# Fitting an antibody to an arginine-rich surface

How does a binder settle against a patch crowded with positive charge, where arginines lie among aromatic rings and small polar groups? That was the problem posed by this site on a bacterial DUF4258 domain-containing protein.

The target: MVKIVWSDYIQYRATLRGFDLEQIEEILRFSAEKYYDSATSRLVVVGKHNNDLVLIPYEENPDLIMPVTIHVTTRQQVRFRLKTGRFVIYESYKNDLF

The starting antibody Fv: VH: QVQLQQSGPELVRPGASVKMSCKASGYIFTFGNMHWVKQRPGQALEWIGMIDPRKGEETLNQKFRGKATLNVDKSSNTAYMQLSSLTSEDSAVYYCARLDGEETYWGQGTTLTVSS VL: DIQMTQSPASLSASVGETVTITCRASENIGDSLTWYQQKQGKSPQLLVYNANNLAEGVPSRFSGSGSGTQFSLKINSLQPEDFGGYFCQHSLIAPFTFGGGTKLEVK

Here is the predicted structure of the unmutated complex.
């Protein structure tokens, strides 16, 4: 099981915005909806936190997932970012295919 | 208490190059692109470009291609910008910044004066 | 490249007045717009991100609105500390260009 690194920063941001770290972990591990965000050069994963759609920027390597923060988003906003090319579907964008 | 500490003011001659630095602290350096921004006296901000500190990959505004080069040193949490072939048009304050929505932080600026 | 047109370039107002500053994007940018305040001789500071989200610590008299190509920053009941520079910037697709700025001066 890939290790999640919970920085003090992400824990602070989750508390500030009222997000449950257990639900964040579930999204990070199991959501199939992943993109590359060309504006931030970050991977992002999308999932449900209670009744909200949330977007979680993260970094990864083969051993670790490192979430950065979490934001509420909408289906409309995700679709717009895909349409404009800001979000790119995460299929083979990782350089770890070596 | 994120801090971006920039190198000190530079006074250089036309045609020279200069390299300025931006040392980050208070966050994980690889968690955001480092942006560079130019502001001439009394003028608007201009986006120069950004660098992905994980890969060392730069994205430049076309206007600054051939003028600016961006680098990082992950071991010292420091971003660098080099400006080449300096002219009086390059005299400005240069900022490094993290520009990720709510995670937005600016350095104090580096003043560059190009004088003949 | 997406261009940001900010207006007015300068604005004179008195303490207690309400003012509005606008930015127009040359293309639809959704809600990918940021507002900054810049006091003379200082670095910019975040006011609003994603068009209408107030940054932590920013007084509620500031508000952002708009989407698509038209955006506004409104400052209700101006305080002495609100005079200075204001800039917008889009965050959709590089290059992430800035508006030309607005200088807010005391009348």
């Amino acid at each position: 099981m890939v290790k999640i690194v919970w920085s003090d920063y992400i824990q602070y941001r989750a508390t500030l915005r009222g997000f449950d770290l257990e639900q964040i972990e579930e999204i990070l591990r199991f959501s199939a909806e992943k993109y590359y965000d060309s504006a931030t050069s970050r991977l992002v994963v999308v999932g449900k936190h209670n009744n909200d759609l949330v977007l979680i920027p993260y970094e990864e390597n083969p051993d670790l997932i490192m979430p950065v923060t979490i934001h509420v988003t909408t289906r409309q906003q995700v679709r717009f970012r895909l349409k404009t090319g800001r979000f790119v579907i995460y299929e083979s964008y990782k350089n770890d295919l070596f | 208490q994120v801090q971006l500490q920039q190198s000190g003011p530079e006074l250089v001659r036309p045609g020279a190059s200069v390299k300025m630095s931006c040392k980050a602290s208070g966050y994980i350096f690889t968690f955001g692109n480092m942006h560079w921004v130019k502001q001439r006296p009394g003028q608007a901000l201009e986006w120069i470009g950004m660098i992905d500190p994980r890969k060392g990959e730069e994205t430049l505004n076309q206007k600054f291609r051939g003028k600016a080069t961006l680098n990082v040193d992950k071991s010292s949490n420091t971003a660098y910008m080099q400006l080449s072939s300096l002219t009086s048009e390059d005299s400005a304050v240069y900022y490094c910044a993290r520009l990720d929505g709510e995670e937005t932080y600016w350095g104090q600026g580096t003043t560059l004066t190009v004088s003949s | 490249d997406i261009q940001m047109t900010q207006s007015p370039a300068s604005l004179s107002a008195s303490v207690g007045e309400t003012v509005t500053i606008t930015c127009r994007a040359s293309e639809n940018i959704g809600d990918s717009l940021t507002w900054y305040q810049q006091k003379q001789g200082k670095s910019p500071q975040l006011l609003v991100y994603n068009a209408n989200n107030l940054a932590e610590g920013v007084p509620s008299r500031f508000s952002g609105s708009g989407s698509g190509t038209q955006f506004s920053l409104k400052i209700n009941s101006l305080q002495p500390e609100d005079f200075g520079g204001y800039f917008c910037q889009h965050s959709l697709i590089a290059p992430f260009t800035f508006g030309g700025g607005t200088k807010l001066e005391v009348k």

Every structure and effect described here came from prediction, with nothing measured. Binder residues are marked HC (heavy chain) or LC (light chain) and numbered sequentially along each chain; unmarked residues are the target's. Each mutant was compared with the parent, the best design up to that point.

## 1. HC E102D

This edit shortened a CDR-H3 glutamate that formed a salt bridge with R13. The mutant was predicted to bind better and became the parent. The aspartate paired with R42 instead, and a close approach between HC R98 and R42 disappeared. Relief of that repulsion may have helped.

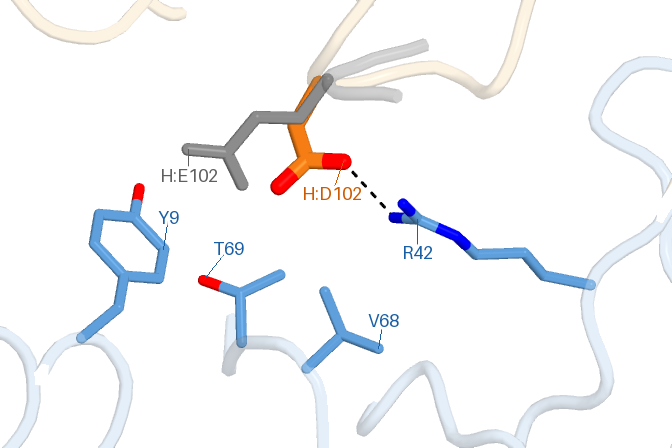
HC E102D near Y9, R42, V68 and T69, with the old binder laid onto the new pose, the old side chain gray, the new one orange and target residues blue. Each close-up shows one of several predicted models, with close polar atoms joined by dashes; the text goes by what most predictions agree on, which may be fewer bonds.

## 2. HC L99Y

The leucine in CDR-H3 only grazed A39 and T40. With tyrosine, the predicted effect was strongly negative. The ring packed on T40 and hydrogen-bonded to R86, but the pose shifted, and HC D100 and HC D102 lost their bonds to R42. There was probably too little room for it.

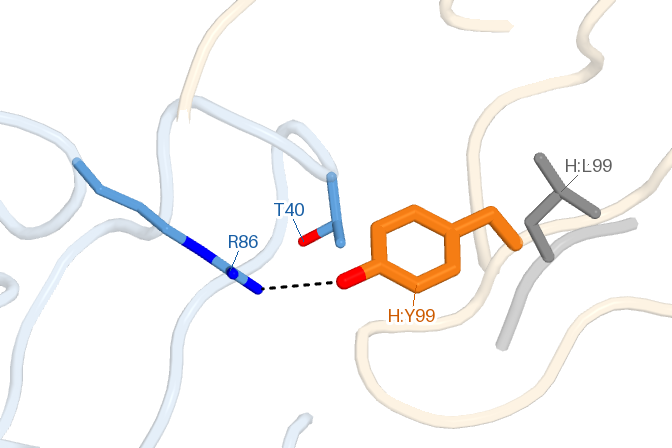
HC L99Y with T40 and R86, the old binder overlaid on the new pose.

## 3. LC G30N

This CDR-L1 glycine lay at the edge of F80. The asparagine mutant underperformed in silico. It packed against F80, but LC N50 lost a hydrogen bond to R86. Perhaps the loop needed glycine's flexibility.

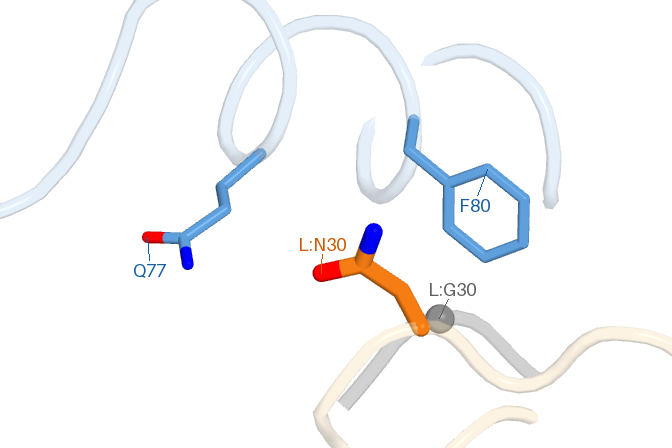
LC G30N beside Q77 and F80.

## 4. HC N33S

In CDR-H1, the asparagine hydrogen-bonded to S41 through both side chain and backbone. Serine was predicted to bind worse. The backbone bond disappeared, HC D102 swapped R42 for R13, and HC R98 again approached R42. The shorter residue apparently held this polar network less well.

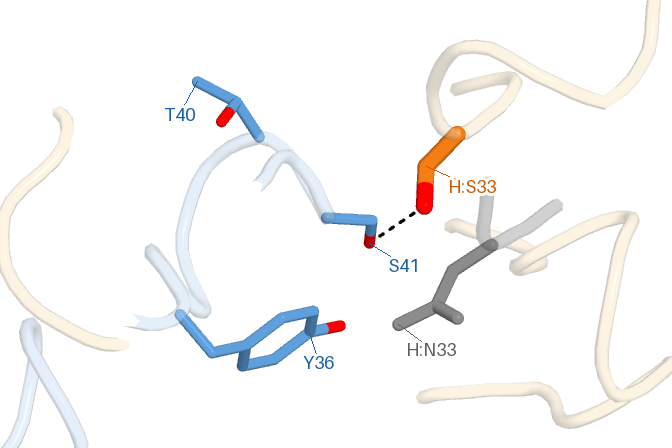
HC N33S with Y36, T40 and S41.

## 5. LC L92M

This CDR-L3 leucine rested against F80, T84 and R86. The predicted effect of methionine was negative. It kept F80 and T84 but lost R86, as did the neighbouring LC S91 backbone. A branched side chain likely supported the arginine better than a flexible, linear one.

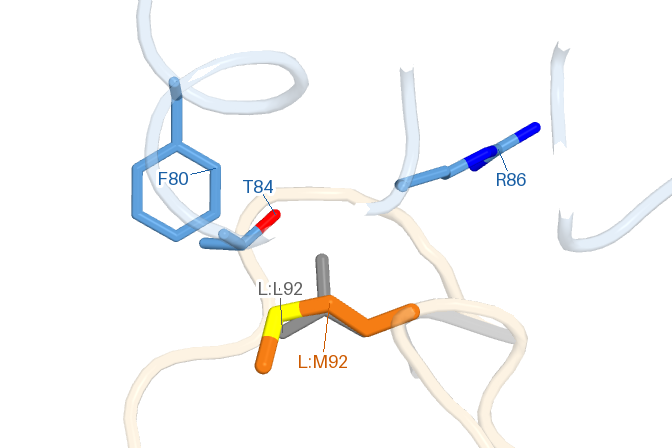
LC L92M among F80, T84 and R86.

## 6. HC E103L

The glutamate, in CDR-H3, made only marginal contact with R42. The leucine mutant outperformed the parent in silico and replaced it. Leucine packed on Y9 and T69, the pose shifted, and HC R54 gained a salt bridge with E59. Covering the tyrosine with a nonpolar group was plausibly worth more than a poorly paired charge.

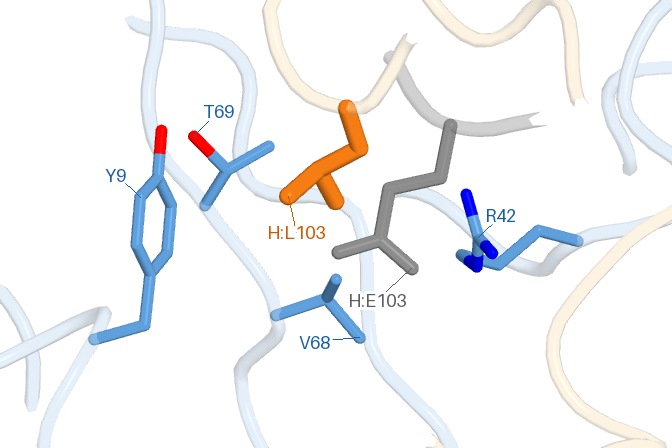
HC E103L with Y9, R42, V68 and T69.

## 7. HC R54K

Next came the CDR-H2 arginine now paired with E59. Lysine was predicted to bind better and was carried forward. It preserved the salt bridge and added a hydrogen bond to the S41 backbone, while LC E56 picked up L16 and R17. The compact ammonium group may have fitted more easily between E59 and S41.

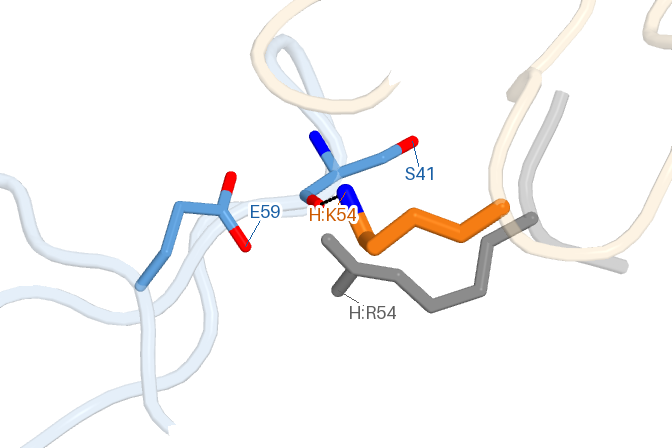
HC R54K with S41 and E59.

## 8. LC L54M

This CDR-L2 leucine hydrogen-bonded to R17 through its backbone. Methionine left predicted binding about the same, so the parent stayed. The bond survived, as expected for a main-chain contact. LC E56 traded L16 and R17 for Y12 at no evident cost.

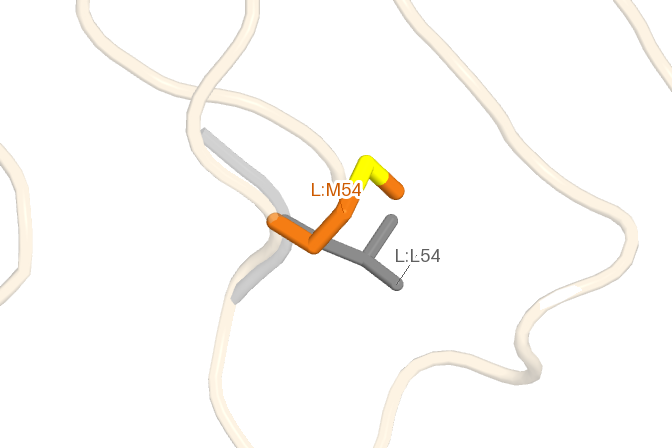
LC L54M, with no target residue close enough to be drawn.

## 9. LC F96I

The phenylalanine in CDR-L3 packed against A39. With isoleucine, the mutant underperformed in silico. The new residue found no stable partner, LC I93 left R86, and HC N33 lost its bond to the T40 backbone. Reaching this target loop seemed to require the larger ring.

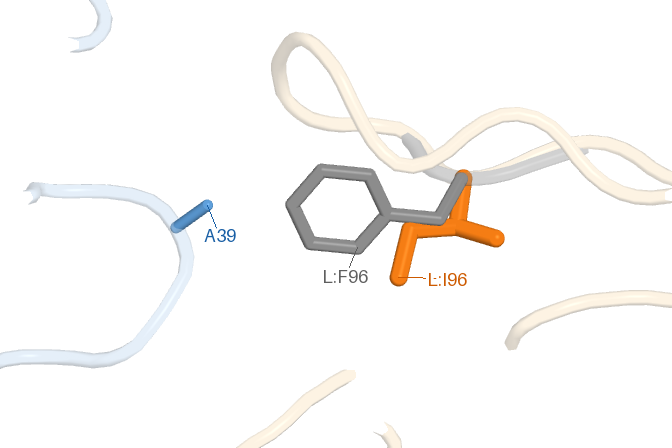
LC F96I and A39.

## 10. LC I29V

This CDR-L1 isoleucine merely brushed F80. The predicted effect of valine was neutral, and the edit was not kept. Valine was just as peripheral, so the missing carbon probably contributed little.

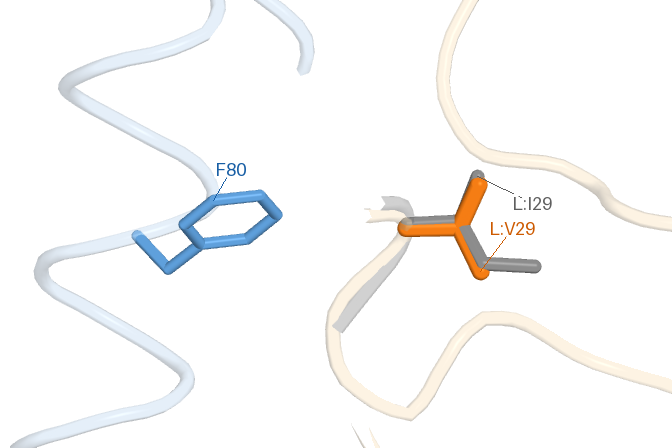
LC I29V near F80.

## 11. HC D102K

In the current parent, this aspartate formed a salt bridge with R13 and hydrogen-bonded to Y9, T69 and H71. Lysine was predicted to bind far worse. It merely packed on Y9 and placed a positive charge near R13, while HC L103 lost its packing. Repulsion had likely replaced a well-supported ion pair.

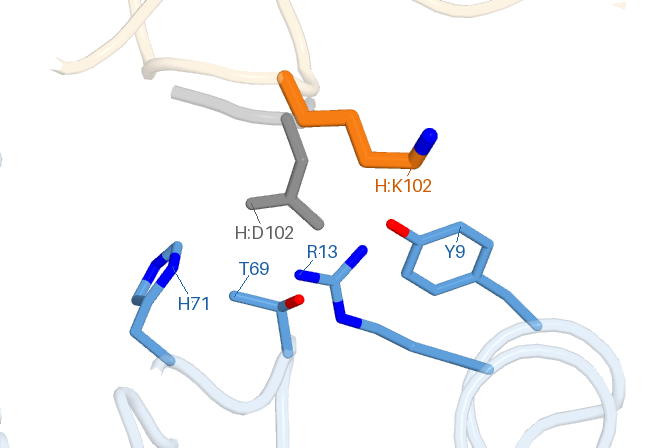
HC D102K with Y9, R13, T69 and H71.

## 12. HC D52Y

This CDR-H2 aspartate lay against S41. The predicted effect of tyrosine was negative. It kept that packing and hydrogen-bonded to the S41 backbone, but HC K54 lost its own bond there. The bulky ring may have crowded the lysine, exchanging one bond for another.

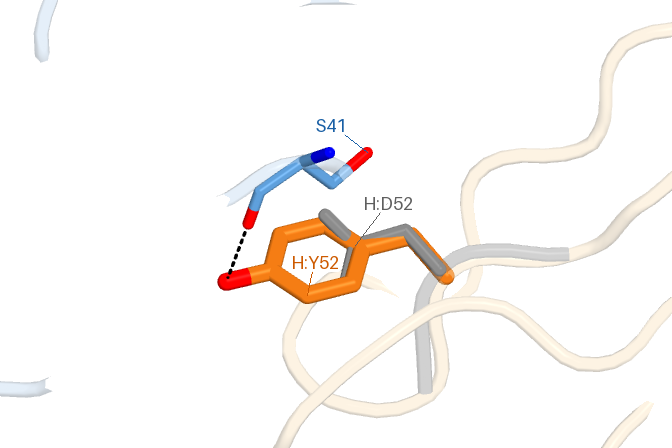
HC D52Y beside S41.

## 13. LC N50D

The asparagine in CDR-L2 skimmed H71 and R81. Aspartate performed about as well in silico and was not adopted. It did form a salt bridge with R81, but the cost of stripping water from the new charge may have cancelled the gain.

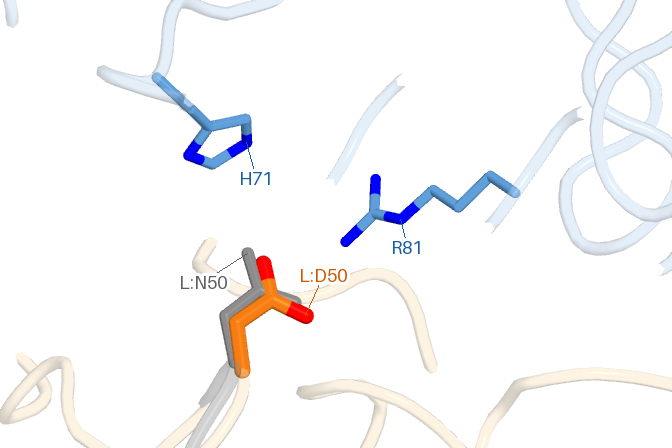
LC N50D with H71 and R81.

## 14. LC D31E

This CDR-L1 aspartate hydrogen-bonded to Q77 and paired with R81. Lengthening it left predicted binding essentially unchanged, and the parent stood. Glutamate retained only packing on Q77, while LC N50 gained a hydrogen bond to R81, possibly compensating.

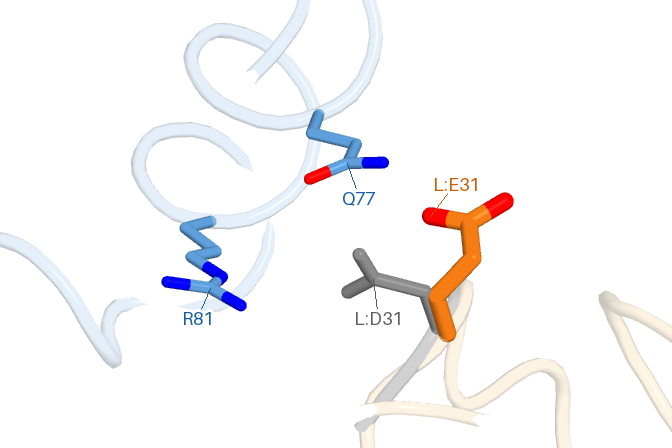
LC D31E with Q77 and R81.

## 15. HC D100G

Here a CDR-H3 aspartate formed a salt bridge with R42. The glycine mutant was predicted to bind worse. A backbone hydrogen bond replaced the ion pair, HC F31 lost its bond to R42, and HC N33 lost those to A39 and T40. The acid had probably helped hold R42 and the adjoining loop in position.

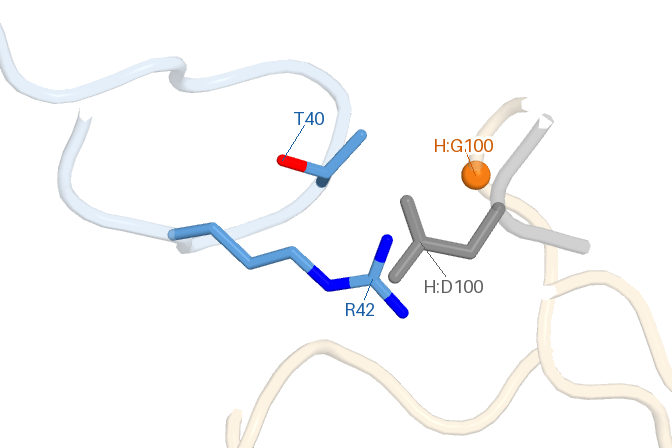
HC D100G near T40 and R42.

## 16. HC D102G

This edit removed the side chain that engaged Y9, R13, T69 and H71. The mutant underperformed by a wide margin in silico. Glycine kept only faint contact with Y9, and LC L54 lost its bond to R17. Since glycine adds no repelling charge, the result suggested that the carboxylate itself mattered.

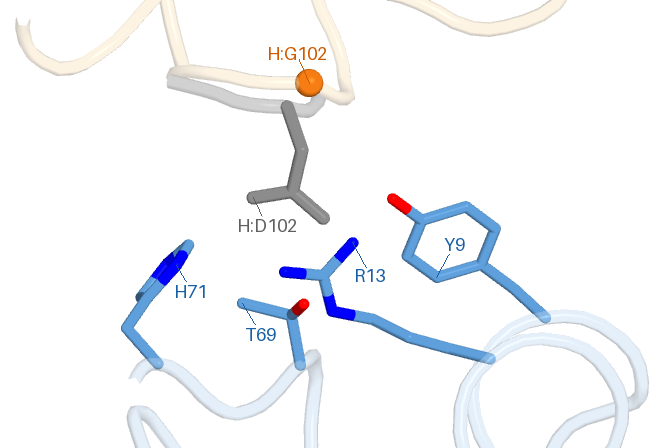
HC D102G with Y9, R13, T69 and H71.

## 17. HC D100T

Threonine replaced the aspartate paired with R42. The predicted effect was strongly negative. Although threonine packed on R42 and hydrogen-bonded to it, the pose shifted, and the same CDR-H1 bonds broke as with glycine. Neutral contacts apparently could not replace the charge, and the branched side chain may have added strain.

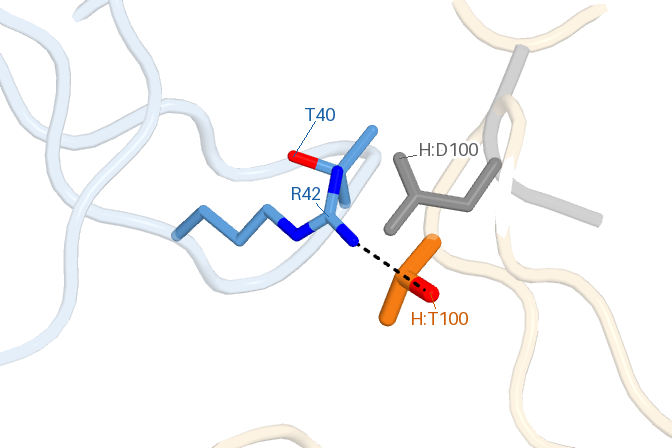
HC D100T near T40 and R42.

## What the target wants from a binder

The best design carried HC E102D, HC E103L and HC R54K. It was predicted to bind far better than the start, with a confidently modelled interface.

Its sequence: VH: QVQLQQSGPELVRPGASVKMSCKASGYIFTFGNMHWVKQRPGQALEWIGMIDPKKGEETLNQKFRGKATLNVDKSSNTAYMQLSSLTSEDSAVYYCARLDGDLTYWGQGTTLTVSS VL: DIQMTQSPASLSASVGETVTITCRASENIGDSLTWYQQKQGKSPQLLVYNANNLAEGVPSRFSGSGSGTQFSLKINSLQPEDFGGYFCQHSLIAPFTFGGGTKLEVK

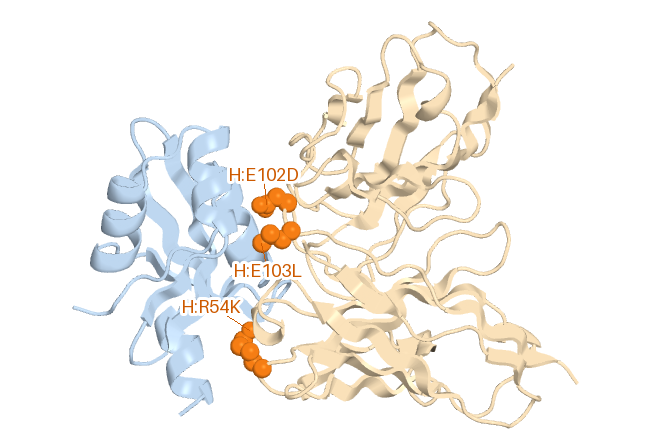
The final complex, target pale blue and binder pale orange, with side chains that differ from the start as orange spheres.

The predictions favored acids at specific places in CDR-H3: aspartate at HC 100 for R42, and aspartate at HC 102 for R13 and the polar groups of Y9, T69 and H71. Beside them, leucine at HC 103 covered Y9 and T69. Around S41, they favored asparagine at HC 33, the small aspartate at HC 52, and lysine at HC 54, reaching E59.

On the light chain, the models preferred branched leucine at LC 92 against F80, T84 and R86, an aromatic ring at LC 96 against A39, and glycine at LC 30. The modest changes tried at LC 29, 31, 50 and 54 mattered little.

The predictions argued against removing either CDR-H3 aspartate, putting positive charge at HC 102, or placing tyrosine at HC 99 or HC 52. A new contact was seldom enough when it disturbed those already in place.